# Designing a nanobody against a Saprospirales endonuclease domain-containing protein

The target is an endonuclease domain-containing protein from Saprospirales.

Target sequence: MTKSEACMWKYLLSRRQMKGYQFRRQRPIGSYIVDFVCLPLKLIIEVDGLTHESEDACRRDKKRDKRLSDMGFTTLRFSSWEVLNKIDDVSIIIGDWITSNALVPPPGPRQRGRS

Starting nanobody: QVQLQESGGGLVAAGGSLRLSCAASGNGFSDYALGWYRQAPGKERELVASIDEDDDTDYADSVKGRFTISRDNAKNTVYLAMASLKPEDTAVYYCAAGQEYVDPVTLEFVLRADYWGQGTQVTVSS

Predicted complex (target, then binder):
Amino acid sequence: MTKSEACMWKYLLSRRQMKGYQFRRQRPIGSYIVDFVCLPLKLIIEVDGLTHESEDACRRDKKRDKRLSDMGFTTLRFSSWEVLNKIDDVSIIIGDWITSNALVPPPGPRQRGRS
Amino acid sequence: QVQLQESGGGLVAAGGSLRLSCAASGNGFSDYALGWYRQAPGKERELVASIDEDDDTDYADSVKGRFTISRDNAKNTVYLAMASLKPEDTAVYYCAAGQEYVDPVTLEFVLRADYWGQGTQVTVSS
């Protein structure tokens, strides 16, 4: 896990700190491994590394995001720089997306199962 | 590479409690998702509870509120605390370890169980 991925996890997503939703990290979905996923929201969060800026990487990202979108997922994508330097802005963007798009409240931690 | 051994099963009256333990030997316990499965006679094996590498849990609807999964990475052990037991909980309970993934058809978390214990019998009498 990269430094920026660890930062995203520790400060925004772990222990239900993002509006009570439980995220999982590094999960295979079909042929892809996503950085972070919240299934009740069908939300994927990706943190791009420094080498992610080539045209080939951008093309691969669009294809990946399209295939995951066909399954019903939304991908929010952030650069490593944004996560390391603008974490409060990242938090606001994710939080606003959740406020606008969540259809159900987050499952509680009191031994209720997810899904 | 991981070996799993369950303990704590037995005969218990309805309404009673049991705690199952599963000790792991080998490397990398803290990196696995862990699960408890059960199989009653004539039925398919089903996932009862799972706990991932970050202690996030999931439960089958039939056991929610009655069963609690937990892990102790220092002891390489996963537990299933079972309360308010019913005769329909009678089954062989299996510990499993593997990696959690999202099924691309059902869009649910699924444990790909790479390693299995031998099972421990739980019998709940009425």
């Amino acid at each position: 896990m990269t430094k920026s991925e660890a930062c995203m996890w520790k400060y925004l997503l772990s222990r239900r700190q993002m509006k009570g939703y439980q995220f999982r990290r590094q999960r295979p979905i079909g042929s892809y491994i996503v950085d972070f996923v919240c299934l009740p929201l069908k939300l994927i969060i990706e943190v791009d590394g420094l080498t992610h800026e080539s045209e080939d990487a951008c093309r691969r990202d669009k294809k990946r995001d399209k295939r995951l979108s066909d399954m019903g997922f939304t991908t929010l994508r952030f650069s490593s720089w944004e996560v390391l330097n603008k974490i409060d802005d990242v938090s606001i963007i994710i939080g606003d997306w959740i406020t606008s798009n969540a259809l159900v409240p987050p499952p509680g931690p009191r031994q209720r199962g997810r899904s | 590479q991981v070996q799993l051994q369950e303990s704590g099963g037995g005969l218990v009256a309805a309404g009673g409690s049991l705690r199952l333990s599963c000790a792991a030997s080998g490397n990398g316990f803290s990196d696995y998702a862990l699960g408890w499965y059960r199989q009653a006679p004539g039925k398919e094996r089903e996932l009862v509870a799972s706990i991932d590498e970050d202690d996030d849990t999931d439960y089958a609807d039939s056991v929610k509120g009655r069963f609690t999964i937990s892990r102790d990475n220092a002891k390489n052990t996963v537990y299933l605390a079972m309360a308010s037991l019913k005769p329909e909980d009678t089954a062989v309970y299996y510990c499993a370890a593997g990696q959690e993934y999202v099924d691309p058809v059902t869009l649910e978390f699924v444990l790909r169980a790479d390693y299995w214990g031998q099972g421990t019998q739980v019998t709940v009498s009425s």

All structures and outcomes here are computed predictions, and none has been confirmed by experiment.

## 1. Position 56

Q: What does leucine in place of Asp56 do in the binder's CDR2 loop?

A: Predicted affinity increases, and this mutant becomes the incumbent, the design to build on. Aspartate hydrogen-bonds to target Gln22. Leucine gives up that bond but rests against both Gln22 and Arg24. Either the added packing or the removal of aspartate could explain the gain.

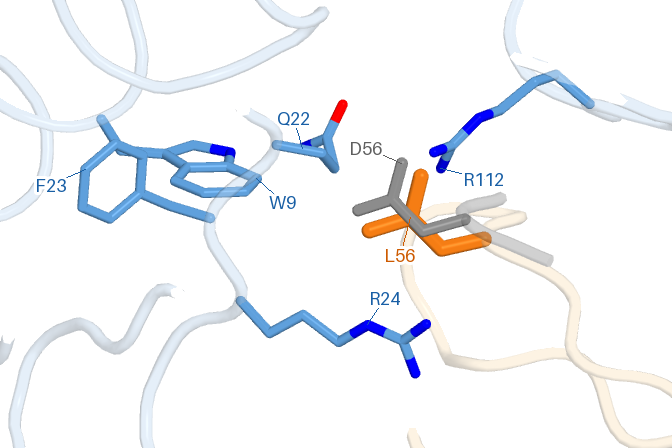
Leucine (orange) in place of Asp56 (gray), with target residues including Gln22 and Arg24 in blue. The close-ups each come from a single predicted structure, whose polar contacts are dashed; a bond that most other predictions lack is treated as absent in the text.

## 2. Positions 55 and 104

Q: What about leucine in place of Asp55 in CDR2, with methionine in place of Pro104 in CDR3?

A: The pair is predicted to be tolerated, without benefit, so the incumbent stays. Neither residue at 55 touches the target consistently. Methionine keeps proline's contact with target Met71 and adds Ile29 and Gly30, so extra contact need not mean improvement.

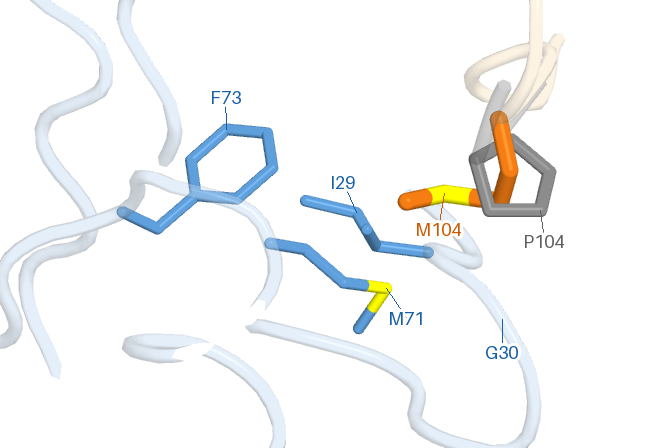
Methionine in place of Pro104, with target Ile29, Gly30 and Met71.

## 3. Position 109

Q: How does tyrosine in place of Phe109 fare in CDR3?

A: It outperforms the incumbent in silico and is carried forward. The ring still lies against target Arg24 and Leu39, loses Arg27 and Val37, and gains a hydrogen bond to the Leu39 backbone. That bond, presumably from the new hydroxyl, seems to outweigh the lost packing.

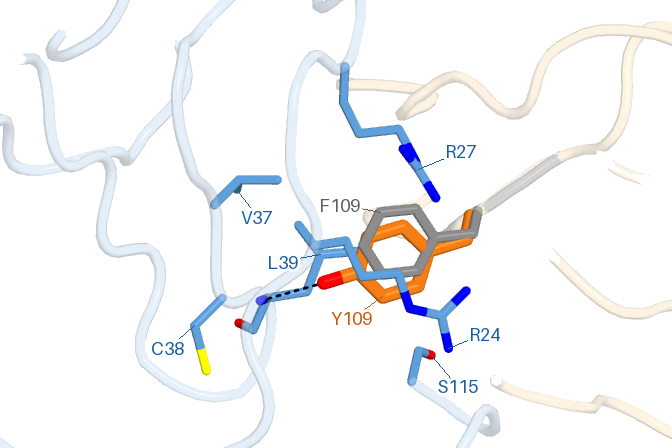
Tyrosine in place of Phe109, with target Arg24, Arg27, Val37 and Leu39.

## 4. Position 109

Q: And asparagine in place of Tyr109?

A: This mutant is predicted to bind more weakly. Asparagine touches target Arg24 but loses both the packing and the hydrogen bond at Leu39, and the binder shifts. Although polar, it is probably too short to reach that backbone.

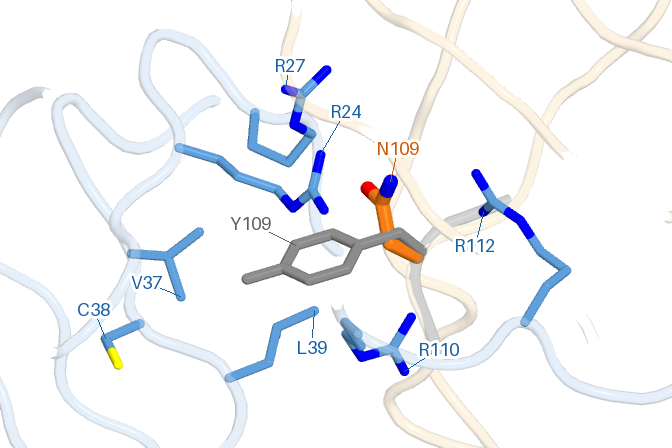
Asparagine in place of Tyr109, with target Arg24 and Leu39.

## 5. Positions 54 and 102

Q: What follows from asparagine in place of Asp54 in CDR2 and alanine in place of Val102 in CDR3?

A: Predicted affinity decreases. At 54, a salt bridge to target Arg25 becomes a hydrogen bond. Alanine keeps valine's backbone bond to target Pro28 and its contacts with Ile29 and Leu39, though the binder moves. Lost charge, reduced bulk or both may be responsible.

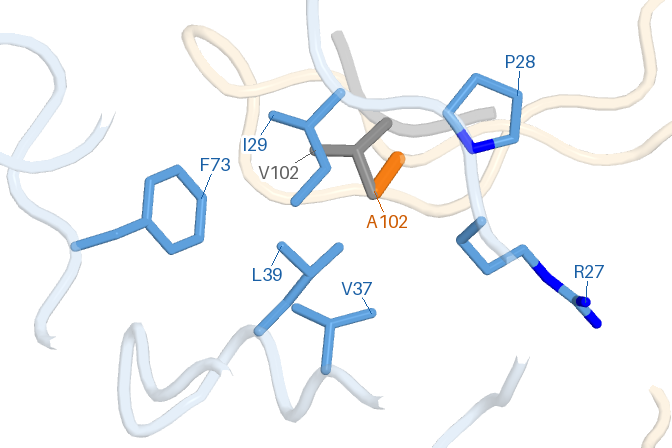
Alanine in place of Val102, with target Pro28, Ile29 and Leu39.

## 6. Positions 101 and 107

Q: Suppose CDR3 carries asparagine in place of both Tyr101 and Leu107?

A: The pair is predicted to be severely damaging. In the incumbent, Tyr101 covers target Pro28, and Leu107 meets target Lys42 and Phe73. The mutant cannot be placed reliably. Small polar groups probably suit these surfaces poorly, but the two effects cannot be separated.

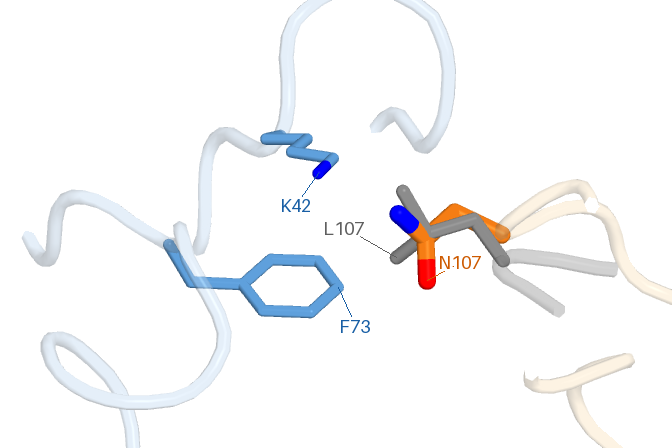
Asparagine in place of Leu107, with target Lys42 and Phe73.

## 7. Position 109

Q: What happens with leucine in place of Tyr109?

A: It underperforms in silico. Leucine preserves the packing against target Arg24 and Leu39, but its side chain cannot hydrogen-bond to the Leu39 backbone. This suggests that nonpolar contact supplies only part of tyrosine's value.

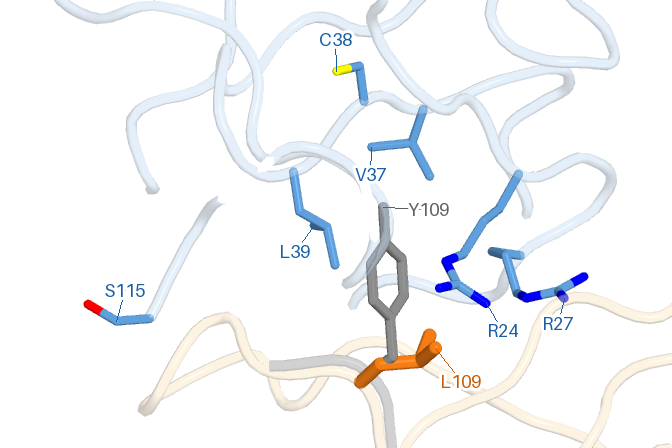
Leucine in place of Tyr109, with target Arg24 and Leu39.

## 8. Position 107

Q: How does the design respond to tryptophan in place of Leu107?

A: Predicted affinity decreases sharply. Tryptophan still meets target Lys42 and Phe73, but the binder repositions, and its Asp58 gains a salt bridge to target Arg110. The bulky ring may fit only by disturbing the wider interface.

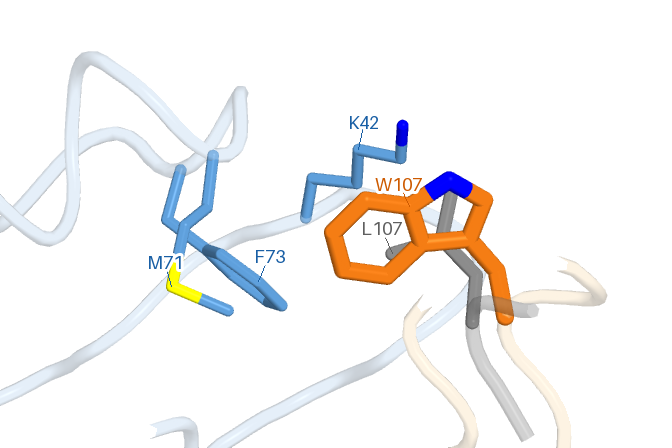
Tryptophan in place of Leu107, with target Lys42, Met71 and Phe73.

## 9. Position 54

Q: What does glutamate in place of Asp54 do?

A: The mutant is predicted to bind more weakly. It retains the contact with target Trp9 and the salt bridge to Arg25, and even adds packing against that arginine. The contacts do not explain the loss.

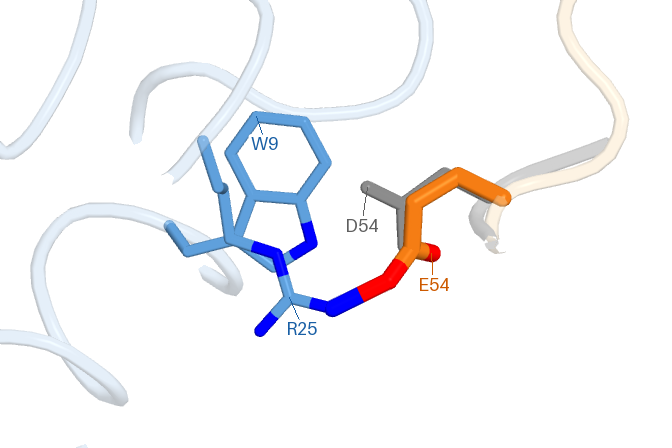
Glutamate in place of Asp54, with target Trp9 and Arg25.

## 10. Positions 100 and 109

Q: What about glutamine in place of Glu100 and valine in place of Tyr109, both in CDR3?

A: They underperform in silico by a wide margin. Glutamine loses the salt bridges to target Arg24 and Arg27, valine loses all hold on target Leu39, and the binder shifts. Earlier mutants make valine a suspect, though neither substitution is tested alone.

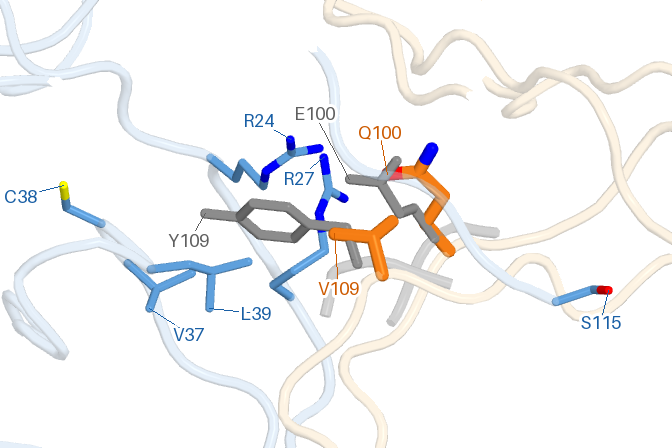
Valine in place of Tyr109 and glutamine in place of Glu100, with target Arg24, Arg27 and Leu39.

## 11. Position 56

Q: How does glycine in place of Leu56 fare?

A: Predicted affinity is essentially unchanged, and leucine stays. Glycine only grazes target Gln22 and Arg24, while binder Asp52 gains a salt bridge to Arg24. The first mutant's gain may therefore owe more to removing aspartate than to leucine's packing.

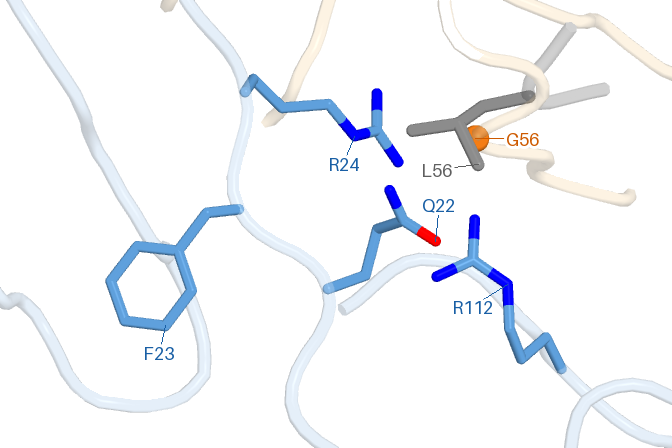
Glycine in place of Leu56, with target Gln22 and Arg24.

## 12. Positions 100 and 107

Q: Suppose the binder has serine in place of Glu100 and methionine in place of Leu107?

A: It is predicted to bind more tightly and becomes the incumbent. Serine trades the salt bridges to target Arg24 and Arg27 for a hydrogen bond to Arg27. Methionine keeps the contacts with target Lys42 and Phe73, where its flexible chain may settle more easily. Binder Lys64 and Pro104 also gain contacts with target Gly113 and Ile29, respectively. Neither substitution can be credited alone.

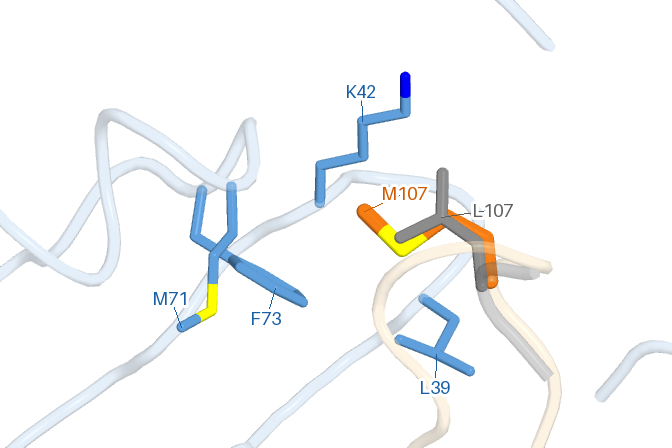
Methionine in place of Leu107, with target Lys42 and Phe73.

## 13. Positions 101 and 107

Q: What follows from glutamate in place of Tyr101 and aspartate in place of Met107?

A: Predicted affinity decreases steeply. No dependable arrangement of the complex emerges. The replaced residues lie against target Pro28, Lys42 and Phe73, and burying charges there is probably costly, even beside a lysine. Either substitution could be responsible.

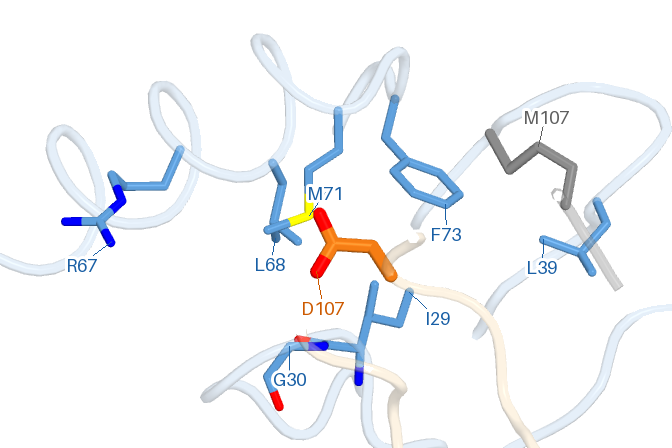
Aspartate in place of Met107, overlaid on the incumbent's pose, with target Leu39, Met71 and Phe73.

## 14. Positions 58 and 108

Q: What happens with isoleucine in place of Asp58 in CDR2 and serine in place of Glu108 in CDR3?

A: The mutant underperforms in silico. Isoleucine forfeits a salt bridge to target Arg24, while position 108 hardly reaches target Leu39 before or after. The lost bridge is the likelier cause, though it is not isolated.

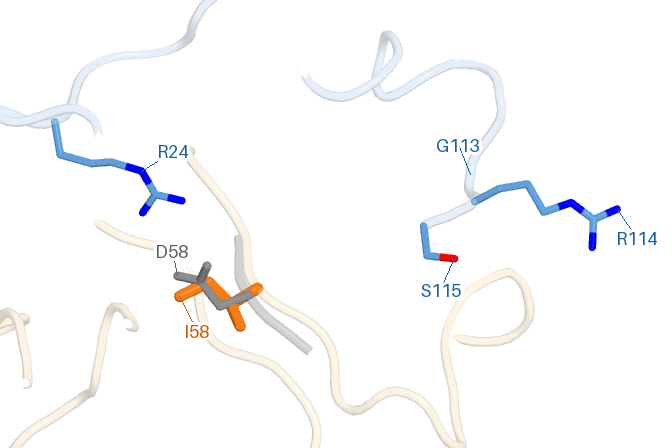
Isoleucine in place of Asp58, with target Arg24 and Arg114.

## 15. Position 109

Q: What does phenylalanine in place of Tyr109, restoring the starting residue, do now?

A: The reversal is predicted to be highly damaging. Without the hydroxyl, the side chain cannot bond to the target's Leu39 backbone, and the binder's placement becomes uncertain. The starting design does form a modelled interface with phenylalanine, so the other adopted substitutions may have increased reliance on tyrosine.

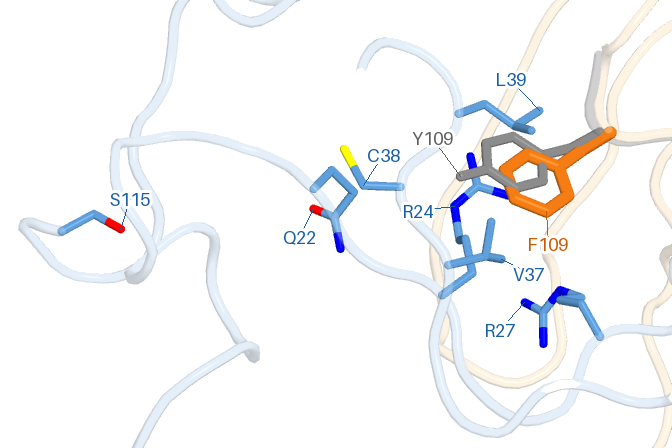
Phenylalanine in place of Tyr109, with target Arg24 and Leu39.

## 16. Positions 58 and 102

Q: And tryptophan in place of Asp58, with methionine in place of Val102?

A: This mutant is predicted to bind far more weakly. Its position is too uncertain for contacts to be read. Tryptophan cannot form the salt bridge to target Arg24, and methionine might crowd the backbone pairing with target Pro28. Their separate costs are unknown.

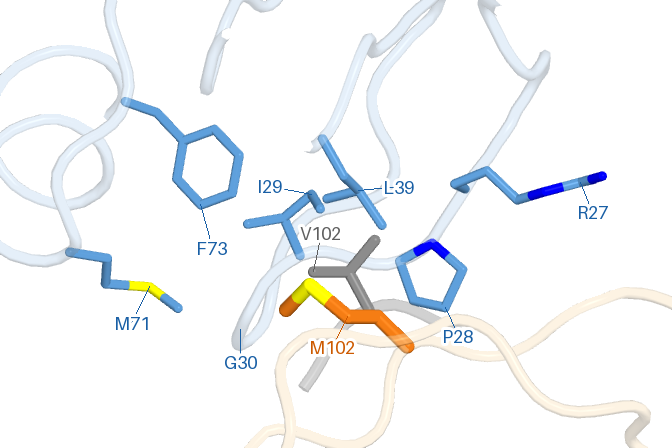
Methionine in place of Val102, with target Pro28, Ile29 and Leu39.

## 17. Position 104

Q: How does leucine in place of Pro104 fare?

A: It performs about equally in silico, so proline stays. Both residues touch target Ile29 and Met71, suggesting that this nonpolar patch accepts several hydrophobic shapes.

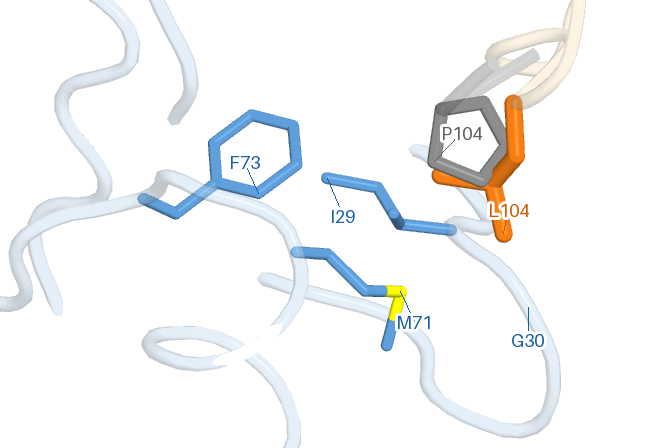
Leucine in place of Pro104, with target Ile29 and Met71.

## What this target wants from a binder

The best design overall is mutant 12, which far outperforms the start in silico and has a confidently modelled interface. It carries leucine in place of Asp56, serine in place of Glu100, methionine in place of Leu107 and tyrosine in place of Phe109.

Final nanobody: QVQLQESGGGLVAAGGSLRLSCAASGNGFSDYALGWYRQAPGKERELVASIDEDDLTDYADSVKGRFTISRDNAKNTVYLAMASLKPEDTAVYYCAAGQSYVDPVTMEYVLRADYWGQGTQVTVSS

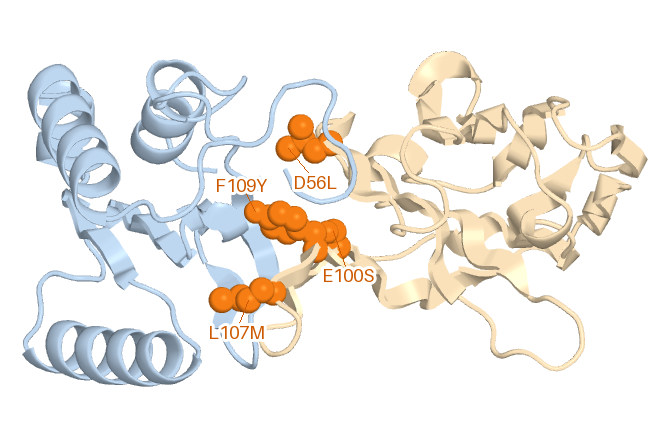
The final complex, with the target pale blue, the binder pale orange and the substituted side chains as orange spheres.

In CDR2, the predictions favor acidic side chains facing the target's arginine-rich strand. Binder Asp52, Glu53, Asp54 and Asp58 form salt bridges with the cluster of target Arg24, Arg25 and Arg27, and aspartate is preferred over glutamate at 54. Acid is not needed everywhere: position 56 does better with leucine or glycine, and serine serves at 100 alongside Met107.

In CDR3, they favor tyrosine at 109, bonded to the target's Leu39 backbone, over every alternative tried. They also favor keeping largely nonpolar contacts: binder Tyr101 on target Pro28, binder Val102 on target Ile29 and Leu39 with its backbone bond to Pro28, and methionine or leucine at 107 against target Lys42 and Phe73. Position 104 is more permissive. The predictions argue against replacing Tyr109, putting tryptophan at 107, or placing small polar or acidic residues at 101 and 107 together.